# Fitting a nanobody to the helix and strand of a DUF5678 domain

A lone tryptophan marked one side of the binding site on the target, a DUF5678 domain-containing protein from Cyanophyceae. Its helical region lay beside a valine-rich strand, and a nanobody reached across both with its three binding loops, CDR1 to CDR3. All structures and binding outcomes here came from computation, and none was measured.

Target sequence: MSMSEISVEELAGILEKDNQWLADHYDDLIQKYPGKTVAIENGEVVAVGNDYGDVYRPFLKEKRLVMPLVVEVPHPDDRHDGVLLSFR

Starting nanobody: QVQLVESGGGLVQPGGSLRLSCAASGIILSDYAVGWYRQAPGKQRELVARSSVLGTTKYADSVKGRFTISRDNDKSTVYLQMNSLKPEDTAVYYCNIKSVPINGLDADESWGQGTQVTVSS

Predicted starting complex, target first:
Amino acid sequence: MSMSEISVEELAGILEKDNQWLADHYDDLIQKYPGKTVAIENGEVVAVGNDYGDVYRPFLKEKRLVMPLVVEVPHPDDRHDGVLLSFR
Amino acid sequence: QVQLVESGGGLVQPGGSLRLSCAASGIILSDYAVGWYRQAPGKQRELVARSSVLGTTKYADSVKGRFTISRDNDKSTVYLQMNSLKPEDTAVYYCNIKSVPINGLDADESWGQGTQVTVSS
């Protein structure tokens, strides 16, 4: 998809879907990738790294109109429910 | 050293069921997105079912409601349960796994050798 071929409505739709997916799977991400940074695209984790730069940099080298959603995943101890992992 | 071995294919009558298995060795399966693809003679390989590393599934429209992908990470095995089989499901079925790139490293992707499914009266 070229830059000239994506509309504002398409971009908003992509962002909305990715944010909804993130909300639905946030606890799964904490269990799987605690303390990591992840890139989310089209309902999938497409990259994992230690910080934003490690995850985001490879995508900057690609000719993309839409960047994946990149989020920092907290450790279980750093969220409201962190006590669940403290008792393991 | 990754090896994927499919099994469970065969000849079945329309309306029948088969369960495909894909034994994966040399990996920690929970780190991989997994999938099943199929290819009929003279056609392009197509996605049948996929399960992401977090368990989100996607299905081809032609198989929704009839096929179910699953996995057992402890047994390093991927499954495809195929119900209500039709002649148009006849194809070679391939297991696929793909890791998530970590710290900028390339993803690892592997394919099985395939197992034949034939649906014929």
């Amino acid at each position: 998809m070229s830059m000239s071929e994506i509309s504002v409505e398409e971009l908003a739709g992509i962002l909305e879907k990715d944010n909804q997916w993130l909300a639905d799977h946030y606890d799964d991400l904490i269990q799987k990738y605690p303390g990591k940074t992840v890139a989310i695209e089209n309902g999938e984790v497409v990259a994992v790294g230690n910080d934003y730069g490690d995850v985001y940099r490879p995508f900057l080298k690609e000719k993309r109109l839409v960047m994946p959603l990149v989020v920092e995943v907290p450790h279980p101890d750093d969220r409201h429910d962190g006590v669940l992992l403290s008792f393991r | 050293q990754v090896q994927l071995v499919e099994s469970g294919g065969g000849l079945v009558q329309p309306g029948g069921s088969l369960r495909l298995s894909c034994a994966a060795s040399g990996i920690i399966l929970s780190d991989y997105a997994v999938g099943w693809y199929r290819q009929a003679p003279g056609k392009q390989r197509e996605l049948v079912a996929r399960s992401s590393v977090l368990g989100t599934t996607k299905y081809a429209d032609s198989v929704k409601g009839r096929f179910t992908i699953s996995r057992d990470n402890d047994k390093s095995t991927v499954y495809l349960q195929m119900n209500s089989l039709k002649p148009e499901d006849t194809a070679v079925y391939y297991c696929n796994i793909k890791s998530v790139p970590i710290n900028g490293l390339d993803a690892d992707e592997s394919w099985g050798q395939g197992t034949q499914v034939t649906v014929s009266s």

Residues are numbered sequentially along each chain, without an antibody numbering scheme. At the start, the binder's CDR1 met target Lys32, CDR2 spanned Trp21, Leu29, Lys32, Glu44 and Val45, and CDR3 followed the strand from Val45 to Val48. Each trial made one mutation in the running best, initially this starting nanobody.

## Contacts across the three loops

Trial 1 changed binder aspartate 31, in CDR1, to valine, and the prediction, in short, was weaker binding. Asp31 had formed a salt bridge with target Lys32, whereas the variant could not be placed reliably on the target. Valine offers neither charge nor hydrogen bonding, which may have made it a poor neighbour for the lysine.

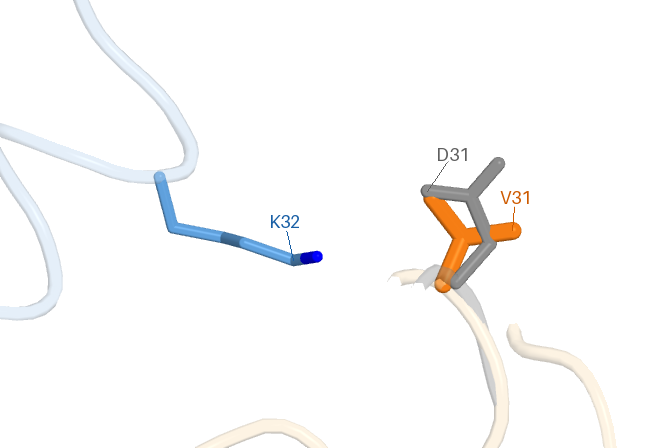
Aspartate 31 to valine, laid onto the earlier pose near target Lys32, with the old side chain gray, the new one orange and target residues blue. Each close-up shows one of several predicted models, with close polar atoms joined by dashes; the text goes by what most predictions agree on, which may be fewer bonds.

In trial 2, mutating the binder's CDR2 threonine 56 to phenylalanine hindered predicted binding. Thr56 had hydrogen-bonded to target Trp21, and no dependable pose emerged without it. Phenylalanine removed the hydroxyl and added a bulky ring, and either change could have been responsible.

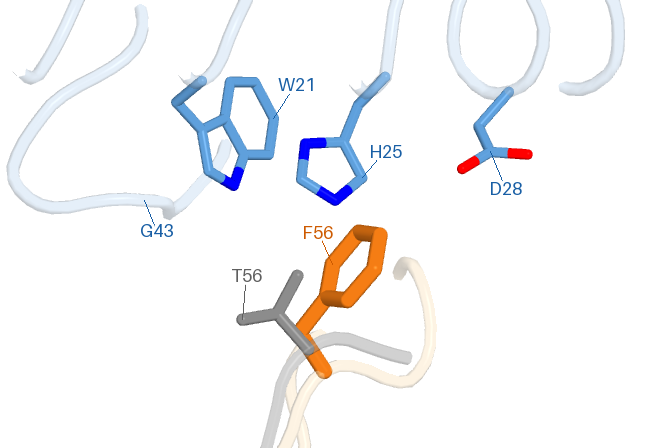
Threonine 56 to phenylalanine, with target Trp21, His25, Asp28 and Gly43.

Given binder asparagine 103 to phenylalanine in CDR3, the variant of trial 3 was expected to fall short of the running best. Asn103 had made a backbone hydrogen bond with target Val48 and another bond to the backbone of Asn50. The variant's position was uncertain, suggesting that a large nonpolar ring suited this polar contact poorly.

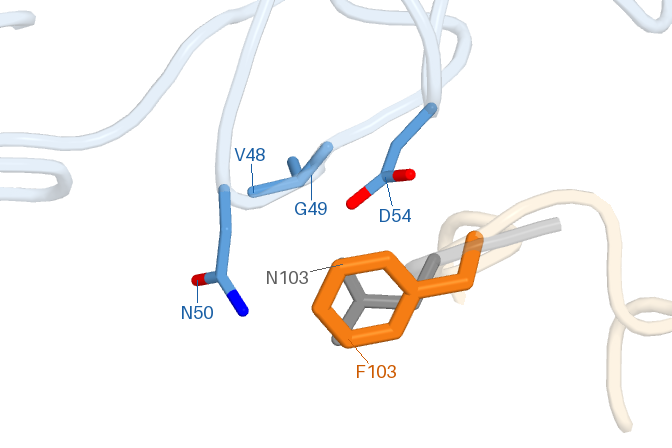
Asparagine 103 to phenylalanine, with target Val48, Gly49, Asn50 and Asp54.

For trial 4, binder serine 30 to tyrosine in CDR1, predicted affinity stayed about level. The backbone hydrogen bond to target Lys32 survived, and the tyrosine also leaned against that lysine. Binder Val53 gained a backbone bond to Lys32, while Asp31 lost its salt bridge. Gains and losses may have cancelled, and the starting design remained the running best.

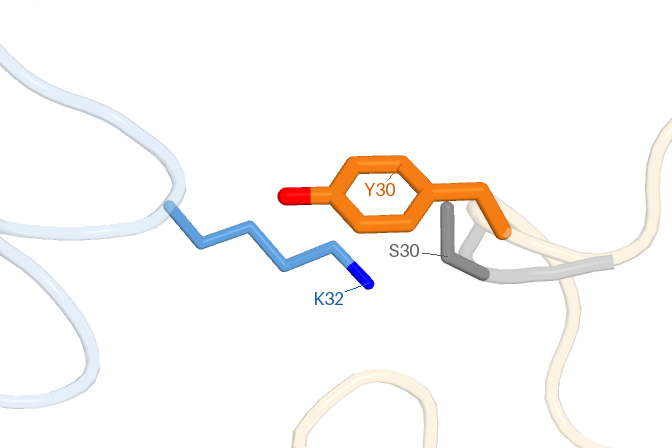
Serine 30 to tyrosine, beside target Lys32.

Trial 5, binder proline 101 to leucine in CDR3, greatly improved predicted binding. Pro101 had shared a backbone hydrogen bond with target Val48; leucine instead rested against that valine, a natural pairing of hydrophobic side chains.

The changes reached well beyond this position. Binder Asp31 exchanged its salt bridge with Lys32 for a hydrogen bond to target Tyr33, and binder Val53 gained a backbone bond to Lys32 and contact with Tyr33. Binder Val100 lost touch with Val45, and Asn103 lost its backbone bond with Val48. Removing proline's rigid ring may have let the nanobody settle differently, so the gain could not be assigned to leucine's packing alone. Leu101 was carried forward.

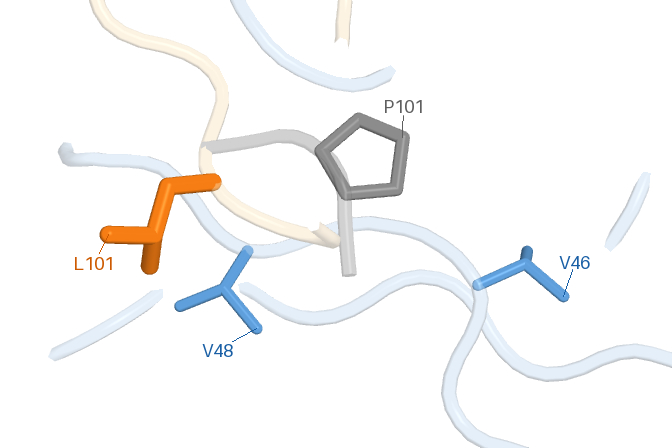
Proline 101 to leucine, with target Val46 and Val48.

## CDR1 beside target Lys32 and Tyr33

Following binder aspartate 31 to phenylalanine in trial 6, predicted binding was sharply reduced. Asp31 had been hydrogen-bonding to target Tyr33, which a phenyl ring cannot do in the same way, and the variant found no convincing placement. As with valine, losing the small polar group seemed a likely cause.

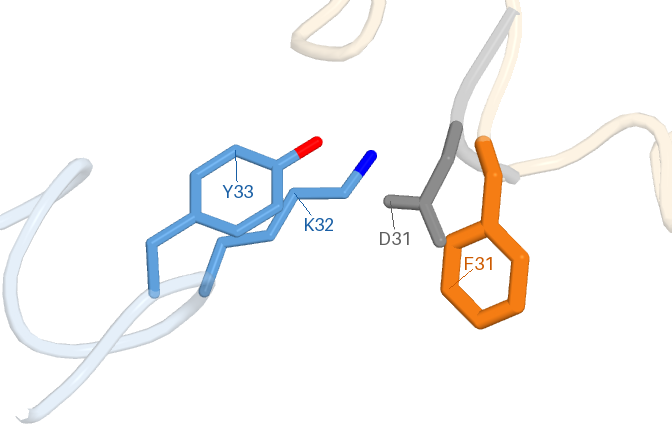
Aspartate 31 to phenylalanine, laid onto the earlier pose near target Lys32 and Tyr33.

Trial 7 took binder serine 30 to glutamate, and the predicted verdict was little change. Glutamate kept the backbone hydrogen bond to target Lys32 and lay against the lysine, but no salt bridge appeared. Placing opposite charges close together was evidently not enough.

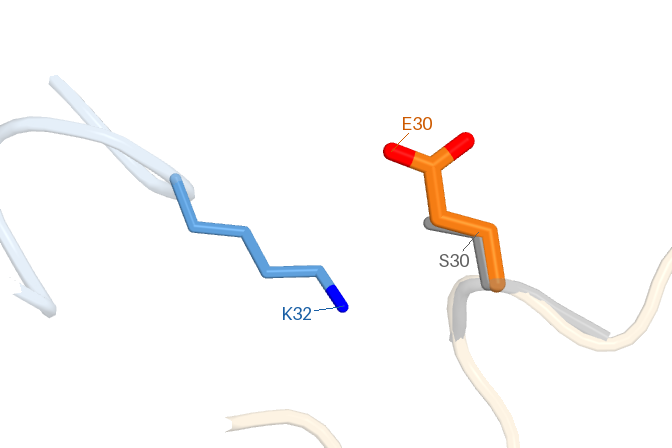
Serine 30 to glutamate, beside target Lys32.

For this binder, serine 30 to glycine in trial 8 was also essentially neutral in the prediction. Even without a side chain, the backbone bond to target Lys32 persisted. Since tyrosine, glutamate and glycine all performed much like serine, this position appeared to work through its main chain. Ser30 stayed.

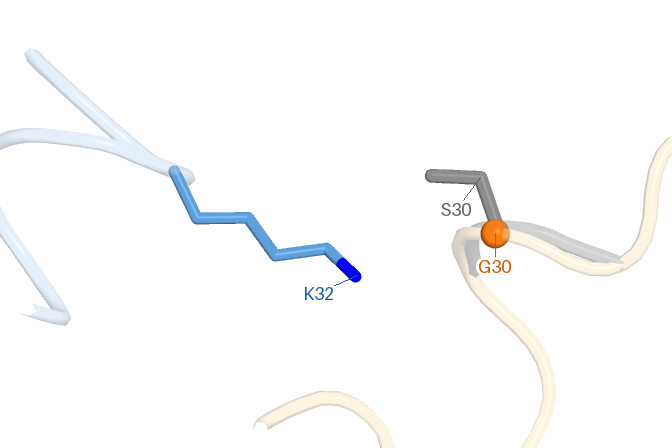
Serine 30 to glycine, beside target Lys32.

## Around target Glu44 and the neighbouring loops

With binder serine 52 to glycine in CDR2, the variant of trial 9 was expected to surpass the running best. Ser52 had pressed against target Glu44, whereas glycine only grazed it, and binder Thr56 gained contact with target His25. Removing the side chain may have given the loop room or flexibility to sit closer to the helix. Gly52 joined Leu101 in the running best.

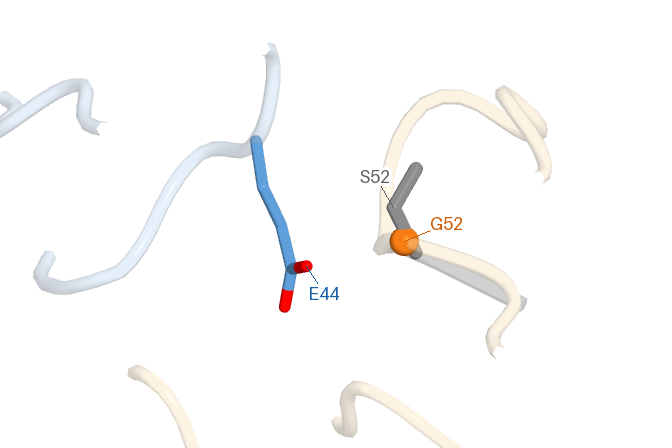
Serine 52 to glycine, beside target Glu44.

In trial 10, binder asparagine 103 to aspartate left computed affinity roughly level. By then Asn103 only brushed target Asp54, and aspartate made similarly faint contact with Val48 and Asn50. This part of CDR3 seemed too loosely engaged for the added charge to matter, and the mutation was not kept.

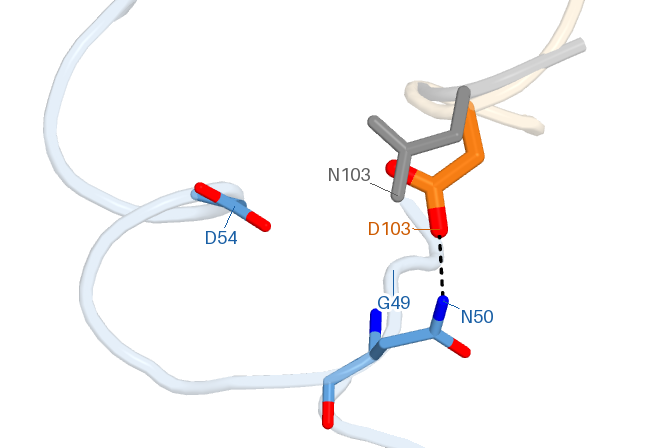
Asparagine 103 to aspartate, with target Gly49, Asn50 and Asp54.

Trial 11, binder glycine 52 to alanine, was predicted to impair binding. Alanine restored close contact with target Glu44, and binder Asp31 regained its salt bridge with Lys32. However, the binder lost the backbone bond from Val53 to Lys32, and the contacts of Leu54 with Asp28 and Thr56 with His25. Both serine and alanine had now trailed glycine, suggesting that even a small side chain here held CDR2 away from the helical region.

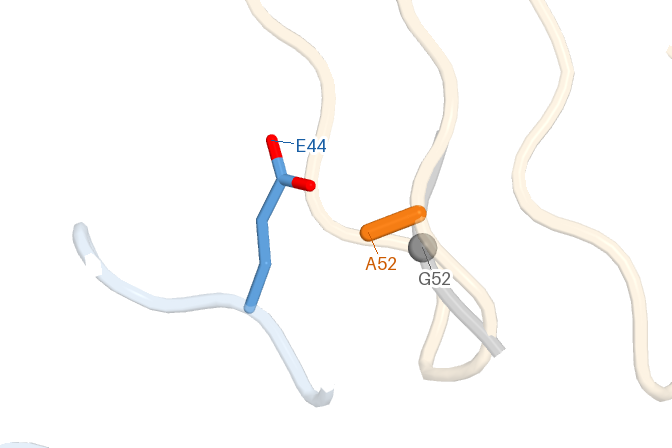
Glycine 52 to alanine, beside target Glu44.

After binder aspartate 31 to tyrosine in trial 12, modelled binding was greatly reduced. The aspartate had hydrogen-bonded to target Tyr33, and the variant yielded no trustworthy pose. Tyrosine's hydroxyl can form hydrogen bonds, but it sits at the end of a large ring. Together with valine and phenylalanine, this pointed to a need for a compact polar group, possibly a negatively charged one.

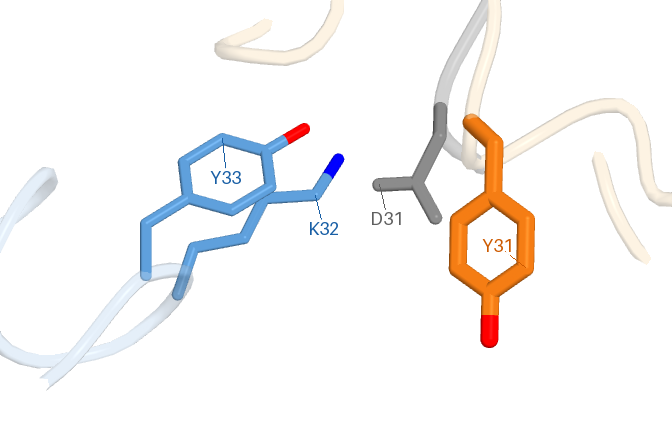
Aspartate 31 to tyrosine, laid onto the earlier pose near target Lys32 and Tyr33.

Trial 13 changed binder alanine 33, in CDR1, to asparagine, and the prediction, in brief, was better binding. Alanine had scarcely reached target Glu44. Asparagine hydrogen-bonded both to Glu44 and to the backbone of Val45. Its short amide can donate and accept hydrogen bonds, which plausibly suited the exposed edge of the strand. Asn33 was carried forward with Gly52 and Leu101.

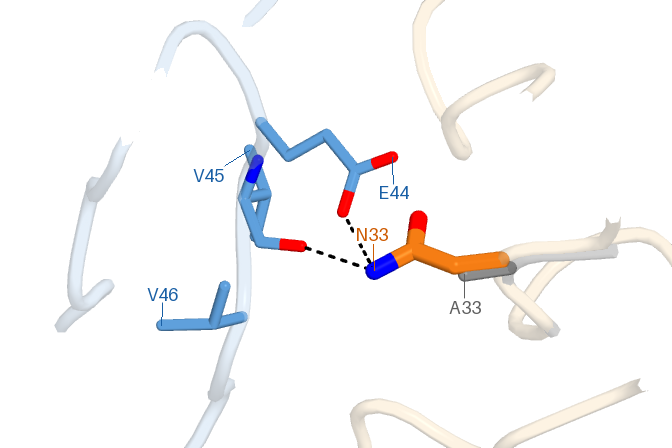
Alanine 33 to asparagine, with target Glu44, Val45 and Val46.

## Along the target strand and its flanking loops

In trial 14, binder serine 99 to asparagine in CDR3 was computed to be about neutral for binding. Neither residue made lasting contact with the target, so the amide that had helped at position 33 apparently had no partner here. Ser99 was retained.

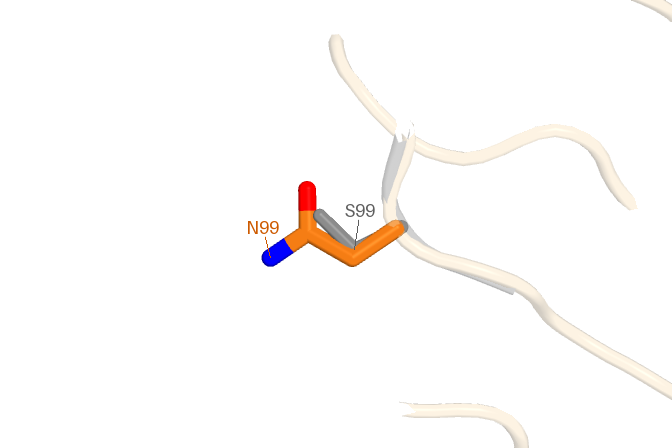
Serine 99 to asparagine, with no target residue close enough to be drawn.

Given binder asparagine 33 to arginine, the variant of trial 15 was expected to bind less well than the running best. Arginine formed a salt bridge with target Glu44 but gave up the bond to the Val45 backbone. Asparagine had thus outperformed both alanine and arginine, perhaps because only it had the right length to engage the glutamate and the strand backbone together.

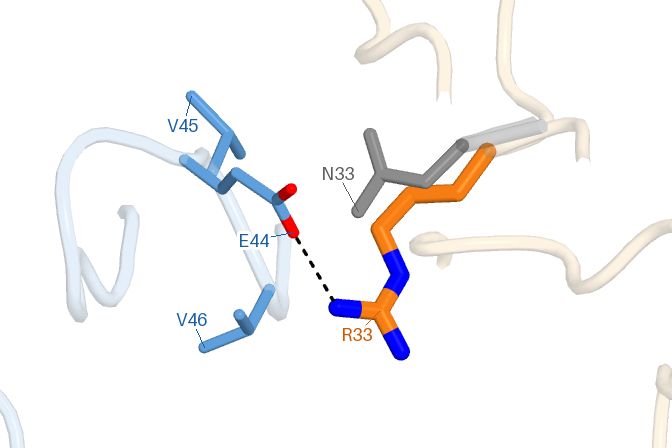
Asparagine 33 to arginine, with target Glu44, Val45 and Val46.

Trial 16 repeated binder asparagine 103 to aspartate, now with Asn33 present, and predicted affinity again held about steady. Asn103 had no persistent target contact, and aspartate merely skimmed target Asn50. The position still seemed peripheral, and asparagine stayed.

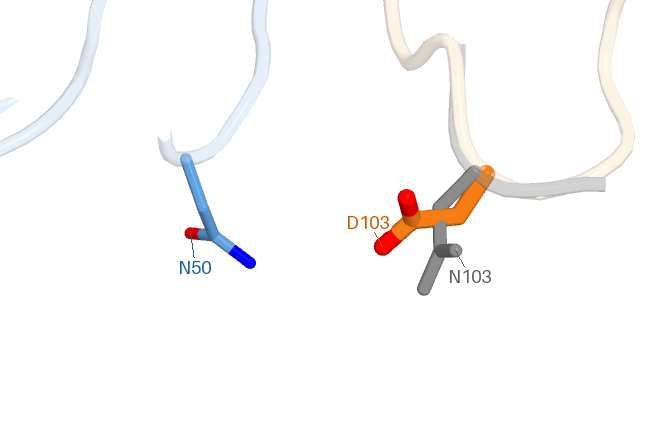
Asparagine 103 to aspartate, near target Asn50.

Trial 17, binder valine 100 to phenylalanine in CDR3, severely impaired predicted binding. Val100 had nestled against target Val46, Ala47 and Val48 while sharing a backbone hydrogen bond with Val48. The variant could not be positioned with any certainty. Both residues are hydrophobic, so shape was the likelier problem: valine is compact and favors extended backbones, whereas the ring may have prevented a close approach to the strand.

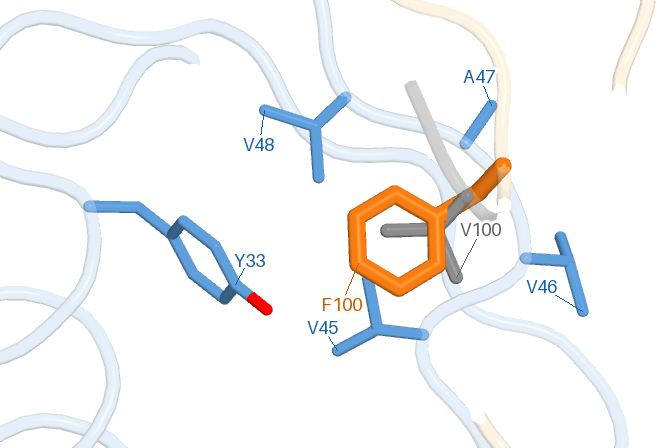
Valine 100 to phenylalanine, with target Tyr33 and Val45 through Val48.

Following binder lysine 58 to tyrosine in CDR2, in trial 18, predicted binding was largely unaltered. Lys58 had hydrogen-bonded to the backbone of target Asn42 and lain against Glu44, while tyrosine kept no stable contact. The lysine's contacts apparently contributed little, though the structures did not show why. The mutation was not adopted.

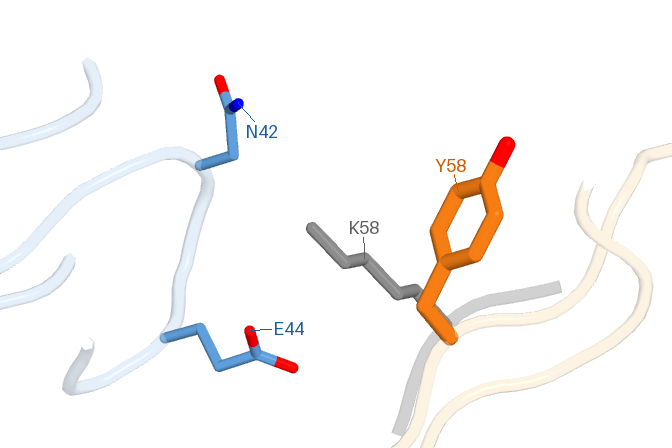
Lysine 58 to tyrosine, with target Asn42 and Glu44.

## The assembled interface

The best design overall came from trial 13 and combined proline 101 to leucine, serine 52 to glycine and alanine 33 to asparagine. It was predicted to bind far better than the starting nanobody, with a confidently modelled interface.

Final nanobody: QVQLVESGGGLVQPGGSLRLSCAASGIILSDYNVGWYRQAPGKQRELVARSGVLGTTKYADSVKGRFTISRDNDKSTVYLQMNSLKPEDTAVYYCNIKSVLINGLDADESWGQGTQVTVSS

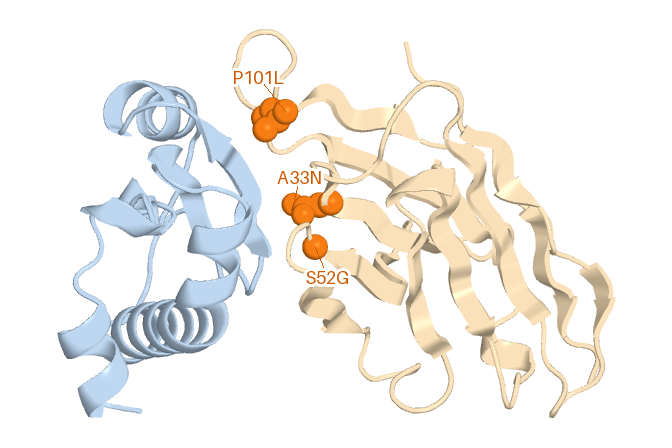
The whole final complex, with the target pale blue, the binder pale orange and side chains that differ from the start shown as orange spheres.

Along the target's Val46 to Val48 stretch, the predictions favored aliphatic side chains and backbone pairing. Binder Val100 and Ile102 hydrogen-bonded to the Val48 backbone, and Leu101 rested against that valine. Near Glu44 and Val45, they favored a short amide at binder position 33 and no side chain at 52. Binder Arg50 supplied a salt bridge to Glu44, though it was never varied.

On the helical side, binder Leu54 lay among target Trp21, Asp28, Leu29, Lys32 and Val45, with Val53 against Tyr33 and Val45; these hydrophobic residues also went untested. The predictions favored keeping the small polar Asp31 by target Tyr33 and Thr56 by His25 and Gly43. Binder positions 30, 58 and 99 tolerated the replacements tried, and 103 accepted aspartate.

The choices to avoid, by these predictions, were valine or aromatic rings at binder position 31, phenylalanine at 56, 100 or (in the starting design) 103, even a small side chain at 52, and arginine at 33. Overall, the modelled target favored a close fit of compact side chains and backbone hydrogen bonds over added bulk or extra salt bridges.